Biochemist: The target is a tetratricopeptide repeat-containing protein from unclassified Candidatus Kentron.

Target sequence: MRYRRRDPNNPVLMRAIAQYLDGISDYDEALEEVHELLQVAPDWFMAHNQAGYIKHETRPEETKEHYEKVVSLRPDHYIGYYNLACVYALANEFDKAIEYLETIVDRDDLTESYRIHGWNMDKDSDFDELKKSDKHAKRFAEIAGILNAGRGA

Starting minibinder: MSDRYEEFSLEALAADFVEGVQEMAEEKRMSREEAKRIGYEIVDELVESYPELREVRDRFIREVDRRI

The predicted pose of the binder on its target:
């Protein structure tokens, strides 16, 4: 049962609810909530990022489109490029995954965005197969070292 | 364990919630004090929508205070 909201069009609240529903594996309700969020805030990059996250396993082409929209809406934020790298790494398209990670490390604004907001990519299992690739493993480790520089011990 | 598809955690939810408040505040050019107040109001509405989150409300409030 959906609880009544005082401000049903607050996109920050809607995103939190969609994330929570996804986190407790209520995927049908999470999808409904994120689609309503996209109707209210279609050009908010965090709405598209959340939609891509929720759709990752069941609708991978839609996930890619959402992350491409993230990059278009916020070319100065690392998250769209990072998540596209994850999409391509999971698809075993390692050249493309590395290209997106290169974009982050090659631009100071994206590197700074990653250092402020980002995950530790060494611990991201999305890259497990890329790390086993003889062709790509060294460059991945170099990028991770650059992006993680100055992050906590 | 660090994969975004790993087990759900309320710590991650609280951190992602605060990032959403920060982005809204930047977009609307709010003062820090206004952003905190609105963050608190959204936390109250979230807990009203999902009473099971009441036990972690203080964690959400602390993240708003710490990061905004």
């Amino acid at each position: 049962m959906r609880y009544r909201r005082r401000d049903p069009n607050n996109p920050v609240l809607m995103r939190a609810i969609a994330q929570y529903l996804d986190g407790i594996s209520d995927y049908d309700e999470a999808l409904e909530e994120v689609h309503e969020l996209l109707q209210v805030a279609p050009d908010w990059f965090m709405a598209h990022n959340q939609a891509g996250y929720i759709k990752h396993e069941t609708r991978p082409e839609e996930t890619k489109e959402h992350y491409e929209k993230v990059v278009s809406l916020r070319p100065d934020h690392y998250i769209g490029y990072y998540n596209l790298a994850c999409v391509y790494a999971l698809a075993n398209e390692f050249d493309k995954a590395i290209e997106y990670l290169e974009t982050i490390v090659d631009r100071d604004d994206l590197t700074e965005s990653y250092r402020i907001h980002g995950w530790n990519m060494d611990k991201d299992s999305d890259f497990d197969e890329l790390k086993k690739s003889d062709k790509h493993a060294k460059r991945f480790a170099e990028i991770a070292g650059i992006l993680n520089a100055g992050r906590g011990a | 364990m660090s994969d975004r598809y790993e087990e759900f955690s309320l710590e991650a939810l609280a951190a992602d919630f605060v990032e959403g408040v920060q982005e809204m505040a930047e977009e609307k050019r709010m003062s820090r004090e206004e952003a905190k107040r609105i963050g608190y109001e959204i936390v109250d509405e979230l807990v009203e929508s999902y009473p099971e989150l009441r036990e972690v409300r203080d964690r959400f409030i602390r993240e708003v205070d710490r990061r905004i």

Structural biologist: All structures and binding outcomes here are computed, not measured.

Biochemist: The first candidate changes D to E at position 44 and S to N at position 49. Binder D44 has no stable contact, and S49 grazes target Y3. Improvement or liability?

Structural biologist: A large predicted liability. No reliable pose emerges, so the cause is unclear, and we keep the parent sequence.

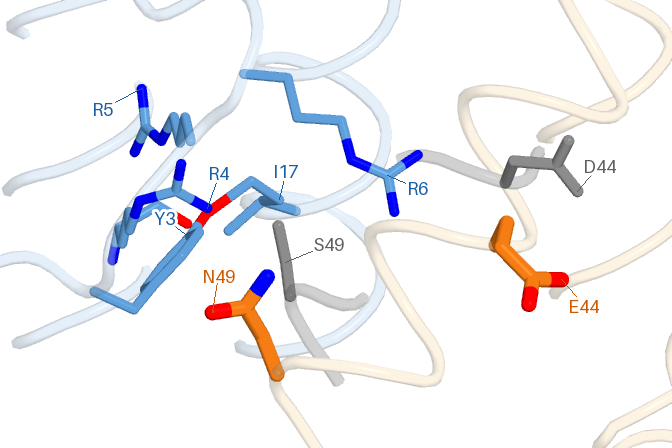
S to N at position 49 and D to E at position 44 near target Y3, R6 and I17, with old side chains gray, new ones orange and target residues blue. Throughout, dashed lines are the polar contacts of just the one model drawn; a bond that most other predictions lack is treated as absent in the text.

Biochemist: Next, R to K at position 4 and Y to H at position 50. Binder R4 engages target Y53, N83 and D126, while Y50 rests against target I17, Y20 and L21. Is this variant worse?

Structural biologist: Yes, far worse in the prediction, with no dependable pose. The smaller, more polar histidine may suit that hydrophobic patch poorly, but either change could be responsible.

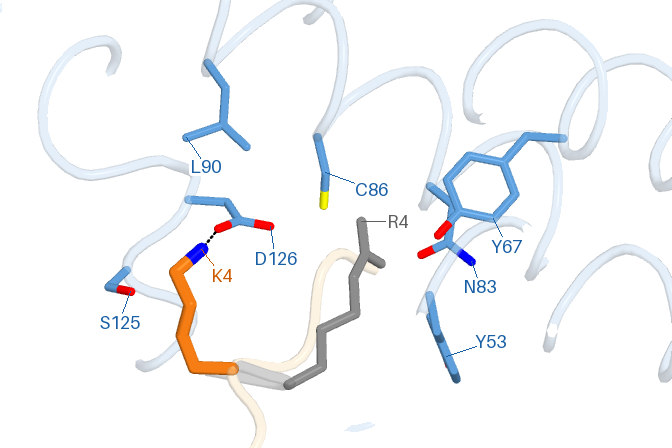
R to K at position 4, with target Y53, N83 and D126.

Biochemist: Evaluate F to Y at position 17 with E to I at position 23. Binder F17 touches target V12; E23 lies against target F45 and M46 and salt-bridges R74.

Structural biologist: It probably underperforms badly, and its placement is uncertain. Isoleucine cannot form that salt bridge, and tyrosine may bring a hydroxyl into nonpolar surroundings.

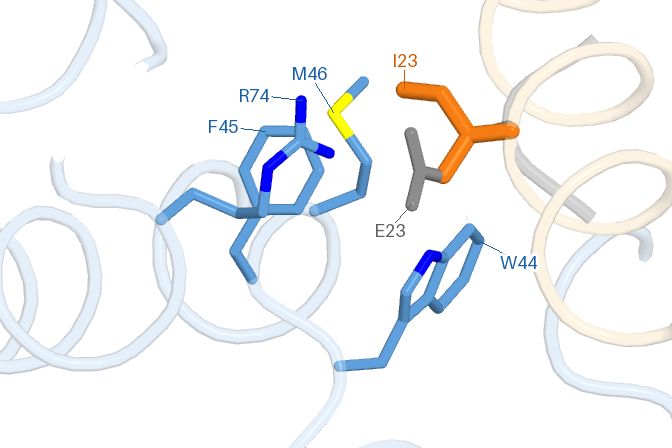
E to I at position 23, with target F45, M46 and R74.

Biochemist: Take R to M at position 4, E to R at position 6 and I to Y at position 42. Besides R4's contacts, binder E6 brushes target S125, and I42 meets target N10, V12 and L13. Does this hurt?

Structural biologist: Yes, predicted binding suffers greatly. Tyrosine might crowd position 42, but without a trustworthy pose that is a guess.

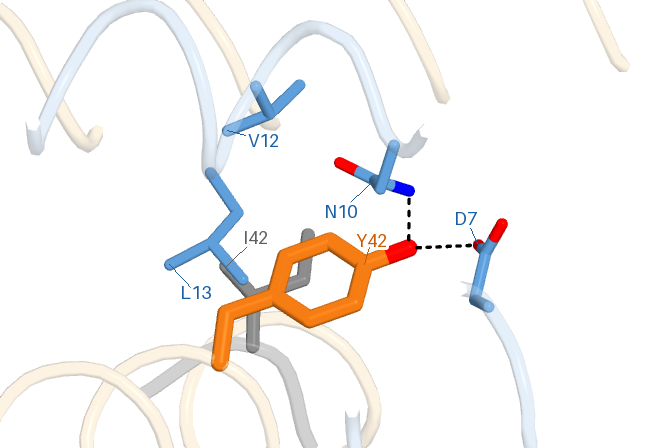
I to Y at position 42, with target N10, V12 and L13.

Biochemist: Suppose we change only E to Q at position 52, which lies against target Y20 and hydrogen-bonds to it.

Structural biologist: Binding would probably weaken, and the pose becomes uncertain. The side chains are similar in size, so the charge may matter: a carboxylate accepts hydrogen bonds more strongly than an amide.

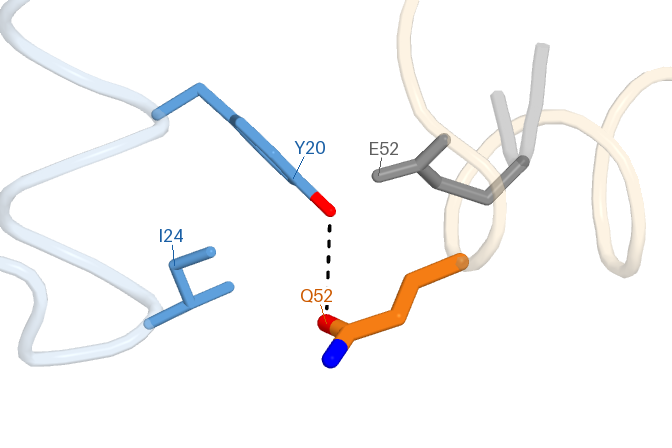
E to Q at position 52, with target Y20 and I24.

Biochemist: Is R to W at position 4 with L to F at position 46 an improvement or a liability? Binder R4 salt-bridges target D126, and L46 touches target L13.

Structural biologist: A severe liability, as modelled, with no convincing pose. Either bulky ring could be hard to accommodate.

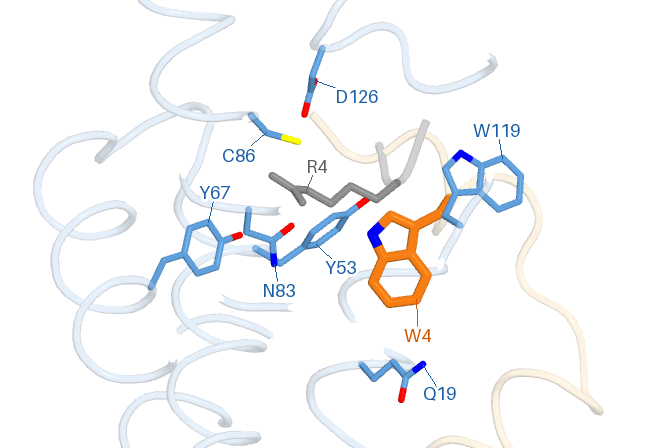
R to W at position 4, with target Y53, N83 and D126.

Biochemist: Now S to Q at position 2 and R to L at position 4. Binder S2 skims target W119 and D124, and R4 has the same partners. Is this worse?

Structural biologist: Yes, it is predicted to be much worse, again without a settled pose. Leucine cannot make arginine's side-chain bonds, though its effect isn't isolated.

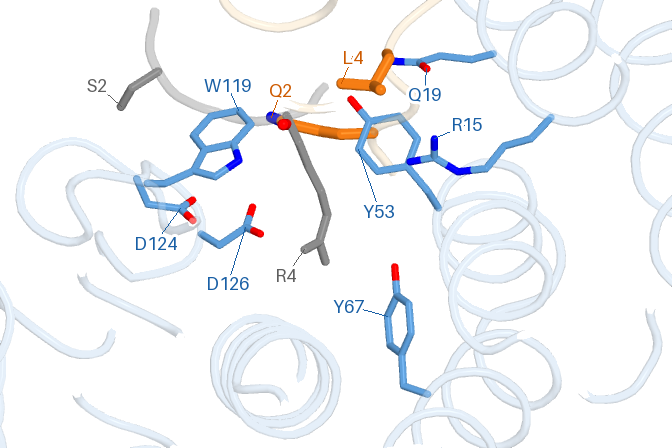
S to Q at position 2 and R to L at position 4, laid onto the earlier pose near target Y53, W119 and D126.

Biochemist: Evaluate I to L at position 42, in the binder's second helix against target N10, V12 and L13.

Structural biologist: It probably outperforms the parent sequence, and replaces it. Leucine keeps target N10 and V12 but loses L13, and binder E45 and E48 let go of target R6. Those contacts don't explain the gain; leucine's greater preference for helices might.

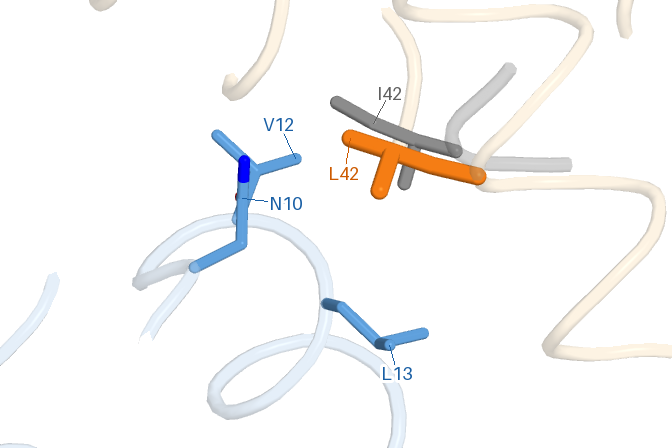
I to L at position 42, with target N10, V12 and L13.

Biochemist: Does Y to L at position 50 hurt? That loop tyrosine covers target I17, Y20 and L21.

Structural biologist: Yes, it hurts predicted binding. Leucine retains target I17 and Y20 but misses L21, although binder L46 gains target A16. The patch seems to need a larger ring's reach.

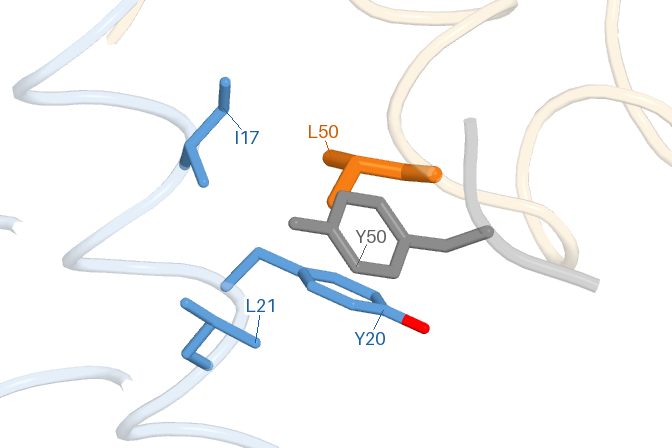
Y to L at position 50, with target I17, Y20 and L21.

Biochemist: Suppose we combine L to F at position 13, E to H at position 23 and L to I at position 46. In order, these touch target Q19 and Y20; F45, M46 and R74; and L13.

Structural biologist: Binding would probably weaken sharply. The pose shifts, binder F13 adds target A16, and I46 keeps its partner, but H23 holds only target F45. Losing the R74 salt bridge is a plausible cause.

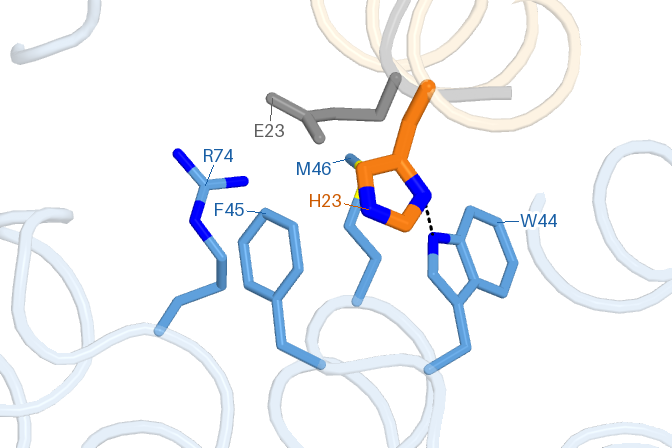
E to H at position 23, with target F45, M46 and R74.

Biochemist: Is Y better than L at position 13, beside target Q19 and Y20, or is that lone change a liability?

Structural biologist: Neither; it's predicted to be about neutral, so leucine stays. In a shifted pose, tyrosine hydrogen-bonds to target A16's backbone and keeps Q19 but loses Y20. The trade may roughly cancel.

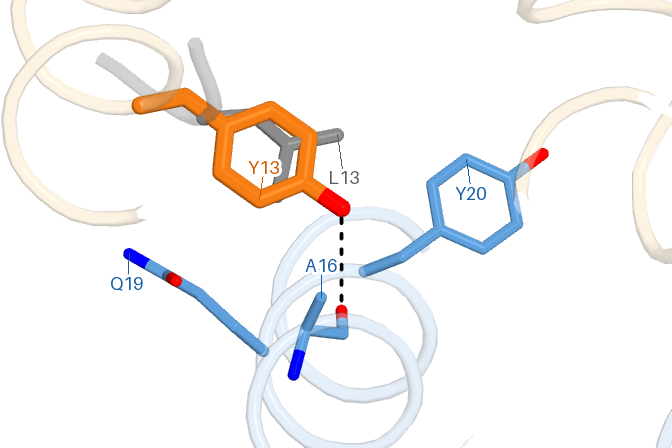
L to Y at position 13, with target A16, Q19 and Y20.

Biochemist: Next, R to E at position 4 and E to K at position 48. In the current parent sequence, R4 only grazes target E57, and E48 has no lasting contact. Is this worse?

Structural biologist: No, it is predicted to be better, and both changes carry forward. Binder E4 hydrogen-bonds to target W119, while K48 stays free. With its original contacts already gone, arginine may have become dispensable, though either charge reversal could contribute.

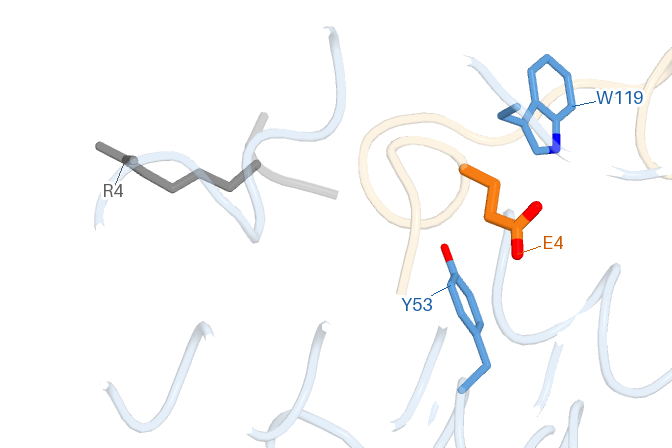
R to E at position 4 near target Y53 and W119, with the old binder laid onto the new pose.

Biochemist: Evaluate M to P at position 1 with F to Q at position 8. Binder M1 contacts target Y53, N83 and C86; F8 lies against target Y20 and G23.

Structural biologist: It probably outperforms the parent sequence, so both are kept. Binder P1 only brushes target I24, and Q8 target W119. But the pose shifts: binder Y5 settles onto target G23 and I24, and E19 hydrogen-bonds to target H77. The benefit may come from this rearrangement.

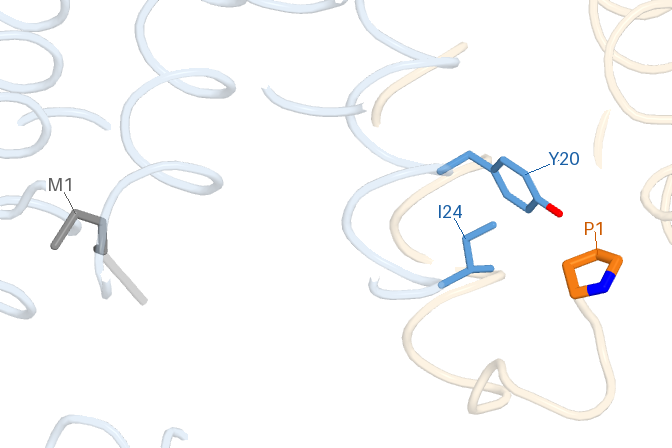
M to P at position 1 near target Y20 and I24, with the old binder laid onto the new pose.

Biochemist: Do E to Q at position 4 and G to N at position 20 hurt? Binder E4 now has no persistent partner, and G20 lightly touches target V12, W44 and M46.

Structural biologist: Yes, heavily, by prediction. Binder Q4 stays free and N20 presses against target V12 and W44, while binder E19 loses target M46 and H77. A side chain at position 20 may wedge the first helix away.

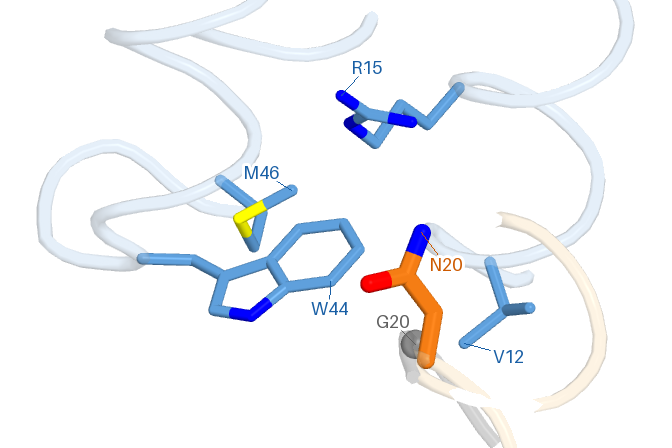
G to N at position 20, with target V12, W44 and M46.

Biochemist: Suppose we change E to R at position 19 and Y to H at position 50. Binder E19 contacts target M46, H77 and H117; Y50 still covers target I17, Y20 and L21.

Structural biologist: Binding would probably fall steeply. Binder R19 keeps target M46 and bonds to H117's backbone but loses the H77 hydrogen bond. Binder H50, like leucine earlier, misses target L21. Both losses could matter.

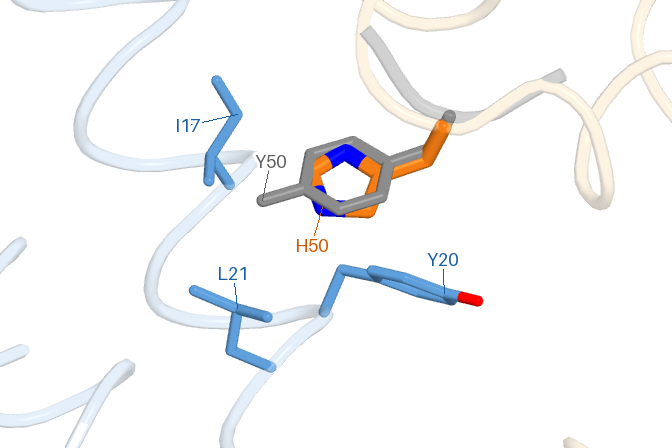
Y to H at position 50, with target I17, Y20 and L21.

Biochemist: Now Y to I at position 5 and E to S at position 23. Binder Y5 lies over target Y20, G23 and I24; E23 meets target F45 and R74. Improvement or liability?

Structural biologist: A predicted liability. Binder I5 makes no lasting contact, and S23 hydrogen-bonds to target W44 in place of the salt bridge. Binder E19 also loses target M46 and H77. Both replacements may be too short.

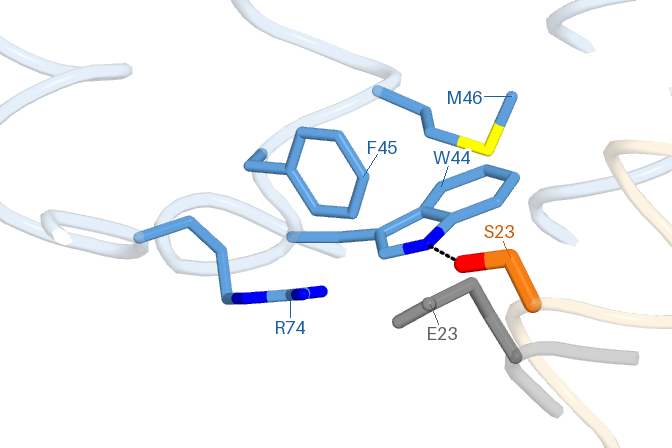
E to S at position 23, with target W44, F45 and R74.

Biochemist: Is D to N at position 16 with E to L at position 45 worse? Binder D16 hydrogen-bonds to target Q19, and E45 touches target L13.

Structural biologist: Yes, it is expected to be worse. Both keep their partners, with N16 adding target R15 and L45 target P8. However, the pose shifts, separating binder Y5 from target I24 and binder E19 from target H77, which may outweigh the additions.

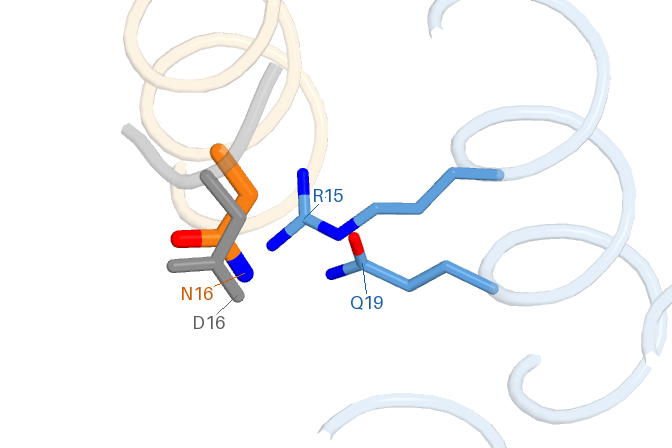
D to N at position 16, with target R15 and Q19.

Biochemist: Evaluate S to I at position 2, Q to F at position 8 and Y to F at position 50. Binder S2 has no stable partner, Q8 brushes target W119, and Y50 covers target I17, Y20 and L21.

Structural biologist: It probably outperforms the parent sequence, and all three carry forward. Binder I2 grazes target Y20, the restored F8 rests against target W119, and F50 keeps its patch while adding target Y3. Better aromatic packing is a likely reason, though no change is isolated.

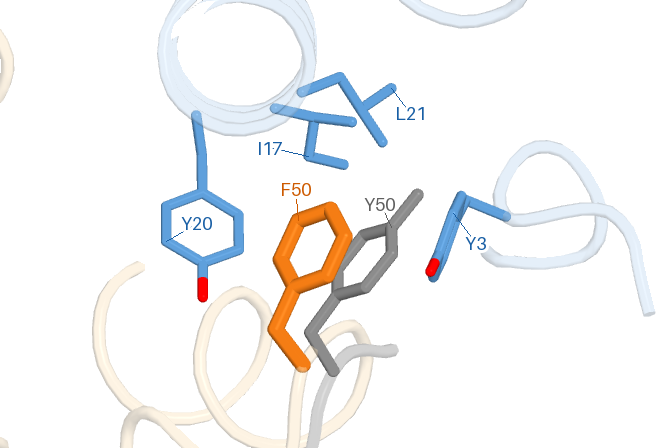
Y to F at position 50, with target Y3, I17, Y20 and L21.

Biochemist: Do Y to I at position 5 and L to Q at position 13 hurt? Binder Y5 contacts target Y20, G23 and I24; L13 contacts target A16, Q19 and Y20.

Structural biologist: Yes, predicted binding weakens. Binder I5 again finds no partner, and Q13 only skims target Q19. Both changes uncover target Y20, which probably costs hydrophobic contact.

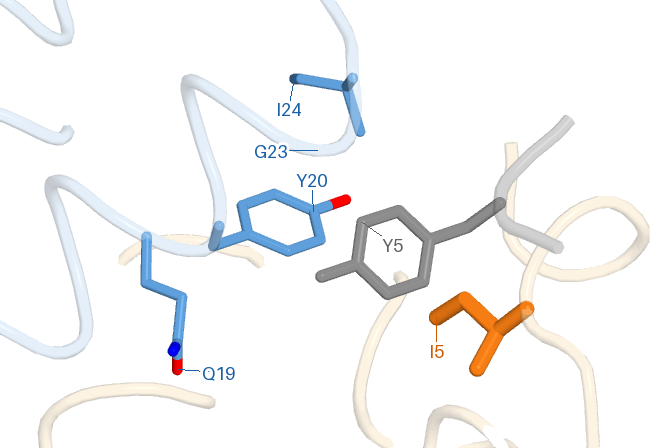
Y to I at position 5, with target Y20, G23 and I24.

Biochemist: Which design is best overall?

Structural biologist: The one carrying P1, I2, E4, L42, K48 and F50. It has a confidently modelled interface and is predicted to bind far better than the start.

Its sequence: PIDEYEEFSLEALAADFVEGVQEMAEEKRMSREEAKRIGYELVDELVKSFPELREVRDRFIREVDRRI

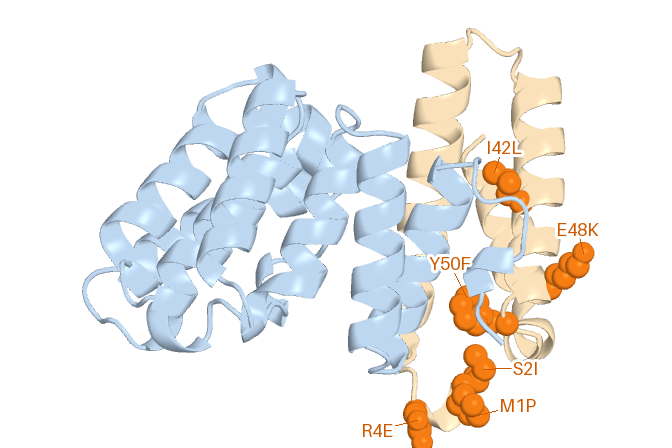
The final complex, with the target pale blue, the binder pale orange and side chains that differ from the start as orange spheres.

Biochemist: What does this target want from a binder?

Structural biologist: The predictions favor hydrophobic cover along the target helix from V12 to I24, especially around Y20. On the binder, that means aromatics at positions 5 and 50, leucine at 42, and nonpolar side chains at 13, 17 and 46, with tyrosine tolerated at 13. Binder F8 adds a ring against target W119.

The favored designs also keep acidic binder residues: D16 for target Q19, E19 for H77 and H117, E23 for R74, and E52 for Y20. The predictions argue against shrinking the rings at 5 and 50, replacing those acids, or adding bulk at binder G20. The evidence is firmest for positions 42, 50 and 52, each changed alone; most of the rest is inferred from combined changes.